# Tuning an antibody against 6-O-methylguanine-DNA methyltransferase

The target is 6-O-methylguanine-DNA methyltransferase from Debaryomycetaceae: MKITDESKVFYHSVYALIGKIPYGKVTSYGHIAYLLNRPQNSRLVGSSLKHLKFIAESLNREANPEDIIEPESVPWWRVISSAGKISPRGNSDNESRQARFLREEGVEVSNAYRIDLEKYGWFPDEVDF

The starting antibody Fv, with heavy (HC) and light (LC) chains each numbered sequentially: VH: EVQLVQSGAEVKKPGSSVKVSCKASGYSSSIYKLSWVRQAPGQGLEWMGEIIPMFGLAYYAQKFQGRVTITADESTSTAYMELSSLRSEDTAVYYCARDGILMIFGLAYWGQGTLVTVSS VL: NFMLTQPHSVSESPGKTVTISCTRSSGSIERSYVQWYQQRPGSAPTTVIYRNNERPSGVPDRFSGSIDSSSNSASLTISGLKTEDEADYYCQSWDDIDEVEVFGGGTKLTVL

Every structure and binding effect here is computed, not measured.

## Round 1: HC I104D

Q: HC I104, in CDR-H3, has no consistent partner on the target. Is swapping it for aspartate predicted to be affinity-enhancing, affinity-reducing or neutral?

A: Affinity-enhancing in the prediction, so this becomes the working design. HC D104 only grazes target N37, R38 and Q40, while HC I31 gains packing against target S7 and F10. An acid probably suits this polar, arginine-bearing loop better than a greasy side chain does.

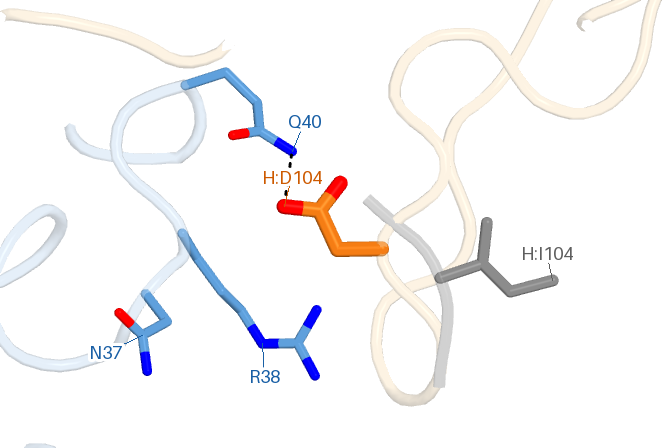
HC I104D, with the old side chain in gray, the new one in orange, and target N37, R38 and Q40 in blue. Only one of the repeated predictions is pictured each time, with dashes for its possible hydrogen bonds; the discussion ignores those that don't recur across predictions.

## Round 2: LC W94T

Q: LC W94, in CDR-L3, hydrogen-bonds to the backbone of target P39 and rests against Q40. Is W94T a stronger predicted binder than the working design?

A: No, it is predicted to be far weaker, and tryptophan stays. The variant cannot be placed reliably on the target. Threonine is likely too small to replace the indole's surface or reach its bonding partner.

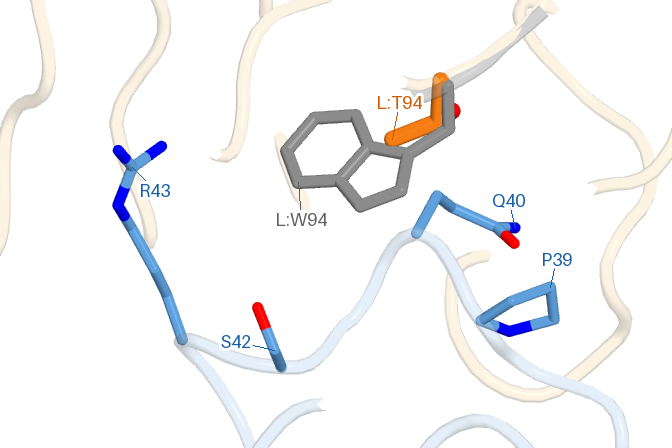
LC W94T laid onto the earlier design's pose, beside target P39, Q40, S42 and R43.

## Round 3: HC L57D

Q: HC L57, in CDR-H2, just brushes target S47 and K50. Does L57D affect binding?

A: It seems to: predicted binding improves greatly, and the swap joins the working design. HC D57 forms a salt bridge with target K50 and a hydrogen bond with H51. Elsewhere, HC F55 trades target S47 for I55, HC M103 engages target F10 and N41, and HC I101 releases target R38. The gain plausibly comes from giving the lysine an oppositely charged partner.

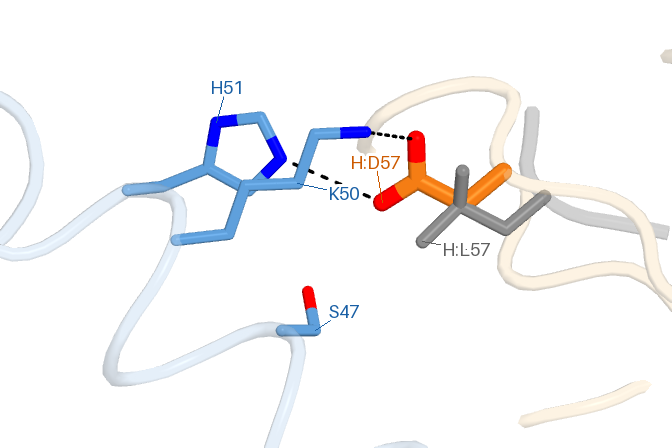
HC L57D with target S47, K50 and H51.

## Round 4: HC D57R

Q: HC D57 now pairs with target K50 and H51. Is swapping it for arginine deleterious to binding?

A: Yes, severely so in the prediction, and aspartate stays. No trustworthy pose emerges, but a long, positive side chain would be expected to repel target K50.

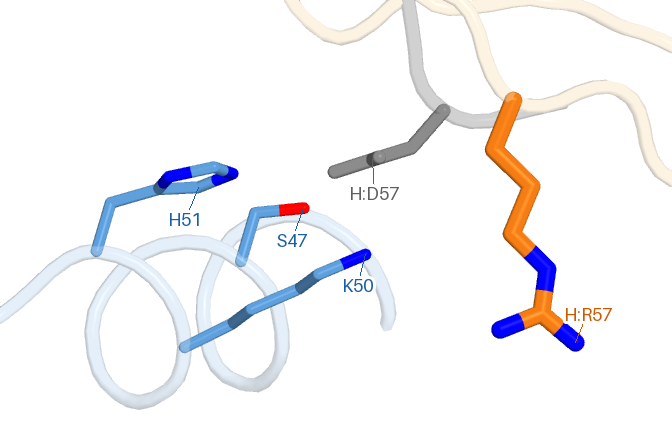
HC D57R with target S47, K50 and H51.

## Round 5: HC D57K

Q: Lysine takes the place of the same aspartate, the partner of target K50 and H51. What is the expected affinity change for HC D57K?

A: A large predicted decrease, so the swap is dropped. HC K57 finds no lasting contact with the target. As with arginine, the likely cause is a lost salt bridge compounded by like charges meeting.

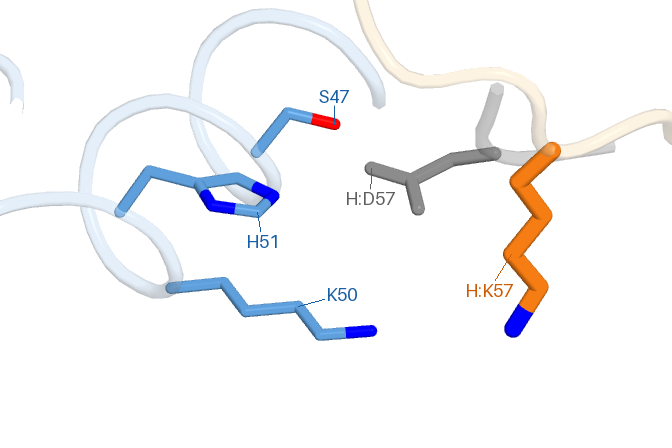
HC D57K with target S47, K50 and H51.

## Round 6: LC Y33F

Q: LC Y33, in CDR-L1, hydrogen-bonds to target N37 and lies against N37 and P39. Does Y33F enhance predicted affinity, reduce it or leave it alone?

A: It reduces predicted affinity, so tyrosine stays. Phenylalanine keeps the ring contacts but lacks the hydroxyl that bonds to target N37, suggesting that this bond matters. HC M103 also loses its hold on target F10 and N41, which may contribute.

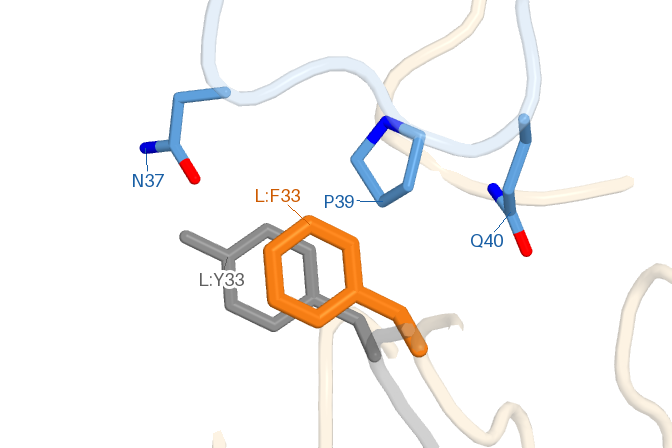
LC Y33F with target N37, P39 and Q40.

## Round 7: HC D57N

Q: HC D57N replaces the acid that engages target K50 and H51 with a similarly shaped amide. Is this variant a stronger predicted binder?

A: No, it is modelled as far weaker and is set aside. HC N57 hydrogen-bonds to target S47 instead, and HC S30 and I31 lose backbone bonds near the target's N-terminus. Leucine, arginine, lysine and asparagine all trail aspartate by a wide margin, which points to negative charge as the key property.

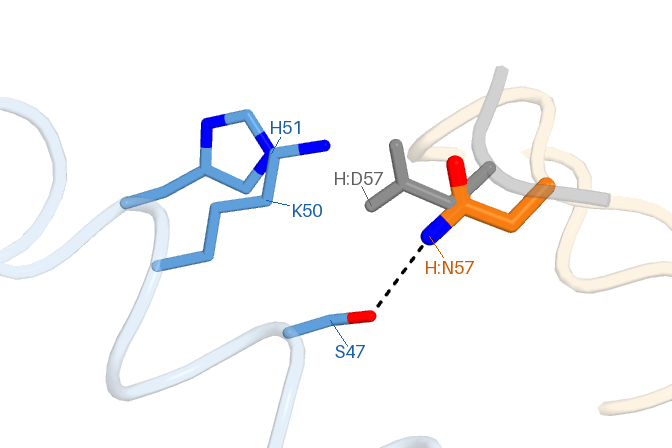
HC D57N with target S47, K50 and H51.

## Round 8: HC Y27V and D104N

Q: HC Y27, in CDR-H1, leans on and hydrogen-bonds to target E6, while HC D104 skims target N37 and R38. Do Y27V and D104N together affect binding?

A: They seem to: predicted binding weakens, and neither is kept. HC V27 has no stable contact, although HC N104 bonds to the backbone of target N37 and rests on R38. Losing the tyrosine's grip or the aspartate's charge could be responsible; this round cannot separate them.

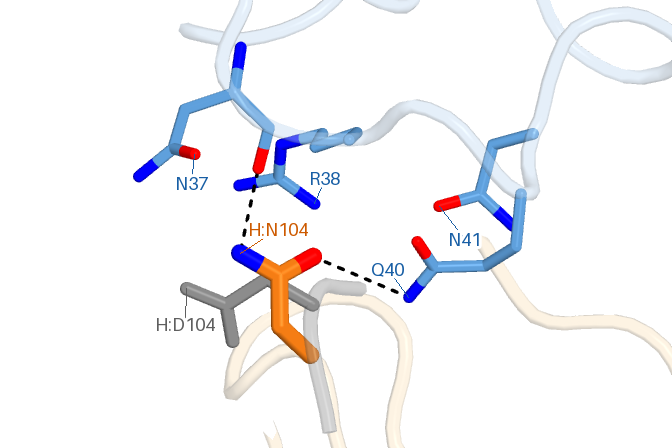
HC D104N with target N37, R38, Q40 and N41.

## Round 9: HC I31K and M103P

Q: HC I31, in CDR-H1, nestles among target S7, F10, Y11 and L44, its backbone bonding to S7. HC M103, in CDR-H3, meets target F10, R38 and L44, its backbone bonding to N41. Is combining I31K with M103P deleterious?

A: Yes, it is predicted to be highly deleterious, and both swaps are discarded. HC K31 merely grazes target E6, and HC P103 makes no persistent contact. Lysine probably suits the hydrophobic patch poorly, while proline restricts the loop and removes a backbone hydrogen-bond donor. Neither can be blamed alone.

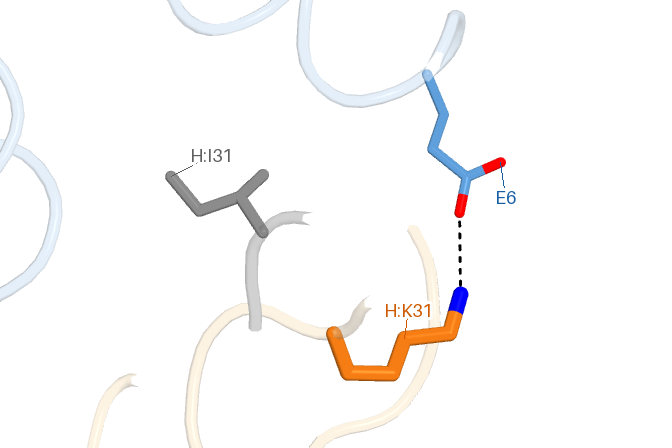
HC I31K near target E6, with the old binder laid onto the new pose.

## Round 10: HC M54L

Q: HC M54, in CDR-H2, sits against target M1 and I3. What affinity change is expected for M54L?

A: None to speak of in the prediction, so methionine remains. Leucine still touches target M1, though not I3. Either hydrophobic side chain appears adequate here.

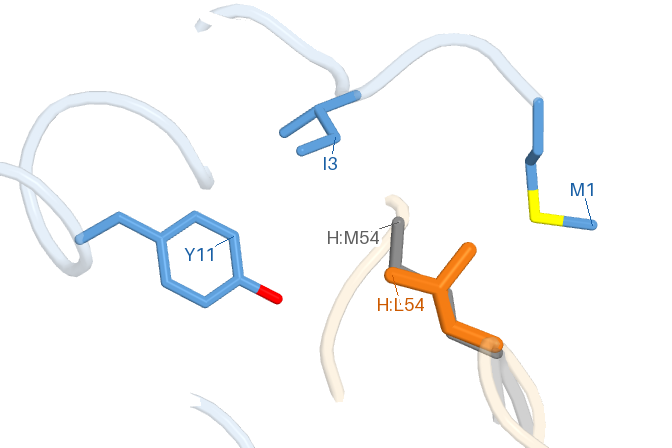
HC M54L with target M1, I3 and Y11.

## Round 11: HC Y27M

Q: HC Y27 offers target E6 packing and a hydrogen bond. Is Y27M predicted to be affinity-enhancing, affinity-reducing or neutral?

A: Affinity-reducing, as computed, so the working design stands. Methionine, like valine earlier, fails to settle against the target. HC S30 also loses a bond to target T4, and HC M103 leaves target F10. The tyrosine's ring and hydroxyl may help anchor CDR-H1 in this design.

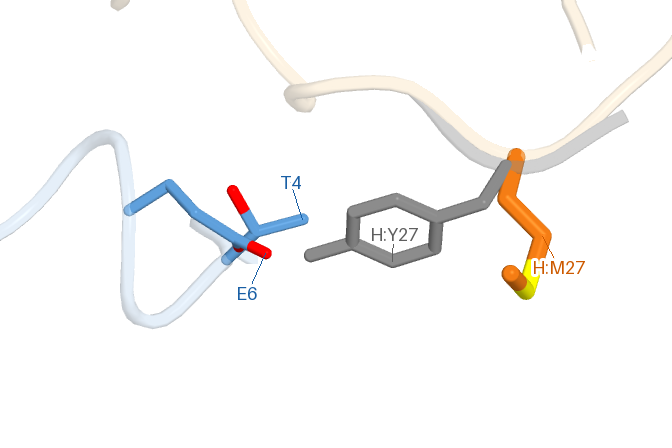
HC Y27M with target T4 and E6.

## Round 12: LC S32A

Q: LC S32, in CDR-L1, touches target P39. Is S32A a stronger predicted binder than the working design?

A: No, it is predicted to be about equivalent, and serine stays. Alanine keeps no regular contact with the target, so the serine's touch probably contributes little.

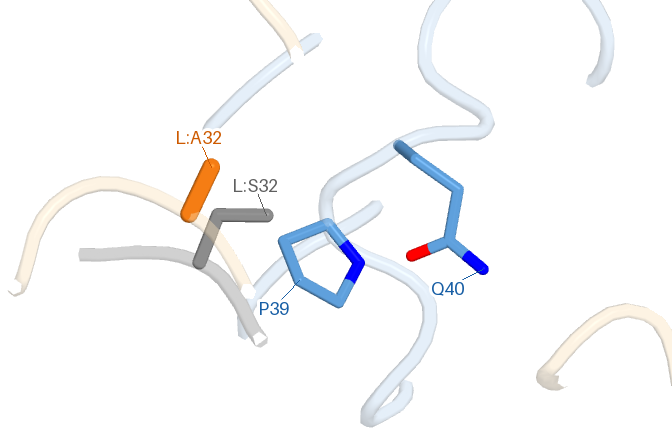
LC S32A with target P39 and Q40.

## Round 13: HC I101G and F105T

Q: In CDR-H3, HC I101 rests on target E6 and HC F105 scarcely reaches target Q40. Do I101G and F105T together affect binding?

A: They seem to: predicted binding improves, and both enter the working design. HC G101 only brushes target N41, as HC T105 does target Q40. However, HC L102 gains packing with target F10, HC K33 with target R43, and the HC D104 backbone bonds to target Q40. HC S30 gives up bonds to target T4 and S7. Trimming bulk may let the loop settle differently, though neither swap can claim the credit alone.

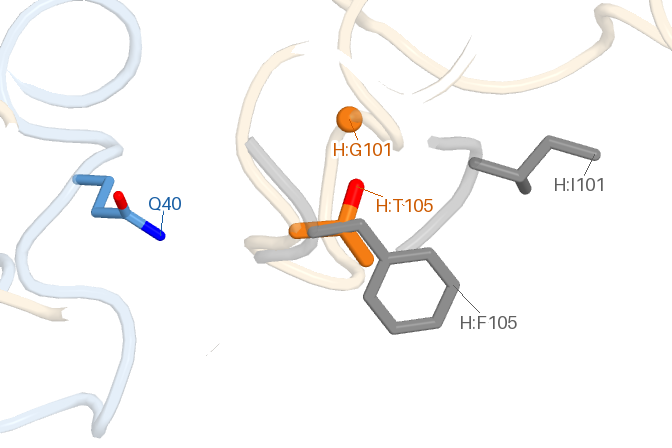
HC I101G and F105T near target Q40, with the old binder laid onto the new pose.

## Round 14: HC L102I

Q: HC L102, in CDR-H3, lies against target E6 and F10, and its backbone bonds to target R38. Is L102I deleterious to binding?

A: Yes, the predicted loss is large, and leucine stays. Isoleucine packs against target S7, F10, R38 and L44, with backbone bonds to R38 and N41, so its own contacts do not explain the drop. Branching next to the backbone may shift the loop: HC D104 loses contacts with target R38 and Q40, and HC K33 leaves target R43.

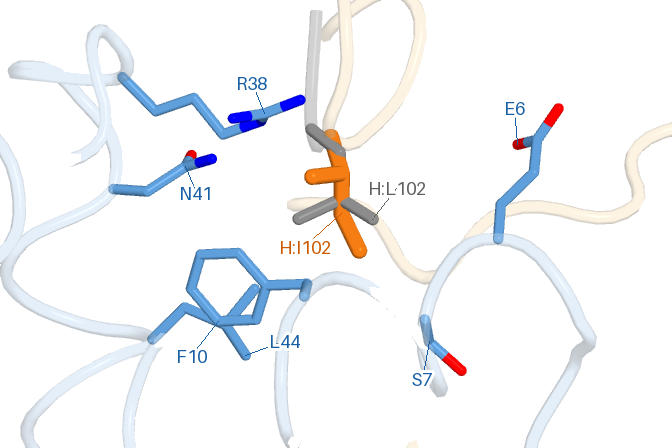
HC L102I with target E6, S7, F10, R38, N41 and L44.

## What this target wants

The best design carries HC L57D, I101G, I104D and F105T. It is predicted to bind far better than the start, with a confidently modelled interface.

Its sequence: VH: EVQLVQSGAEVKKPGSSVKVSCKASGYSSSIYKLSWVRQAPGQGLEWMGEIIPMFGDAYYAQKFQGRVTITADESTSTAYMELSSLRSEDTAVYYCARDGGLMDTGLAYWGQGTLVTVSS VL: NFMLTQPHSVSESPGKTVTISCTRSSGSIERSYVQWYQQRPGSAPTTVIYRNNERPSGVPDRFSGSIDSSSNSASLTISGLKTEDEADYYCQSWDDIDEVEVFGGGTKLTVL

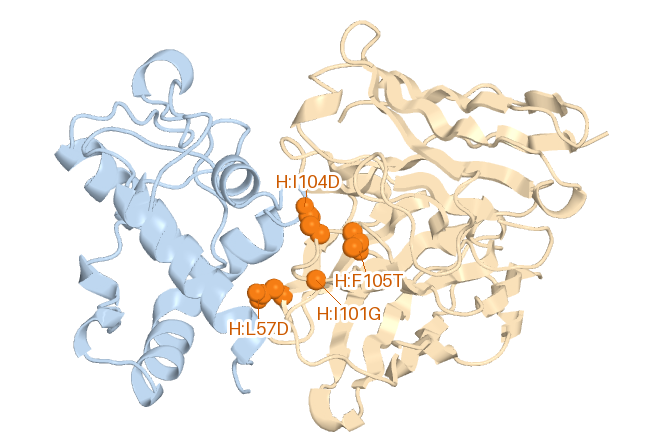
The final complex, with the target in pale blue, the binder in pale orange, and side chains that differ from the start as orange spheres.

Most clearly, the predictions favor aspartate at HC 57, facing target K50 and H51. Along the target's N37 to Q40 loop, they favor aromatics that can hydrogen-bond, LC Y33 and W94, plus aspartate over isoleucine at HC 104. Target F10 is best served by leucine at HC 102, with the small HC G101 and T105 favored as a pair.

Other contacts in the final model go untested: HC E50 and LC E99 form salt bridges with target R43, HC I52 covers target L44, and HC F55 meets target M1, H51, F54 and I55.

The predictions tolerate conservative swaps at HC 54 and LC 32. They argue against neutral or positive residues at HC 57, shrinking LC W94, removing the LC Y33 hydroxyl, and isoleucine at HC 102. Replacing HC Y27, or pairing HC I31K with M103P, is also disfavored in the design where those swaps are tried.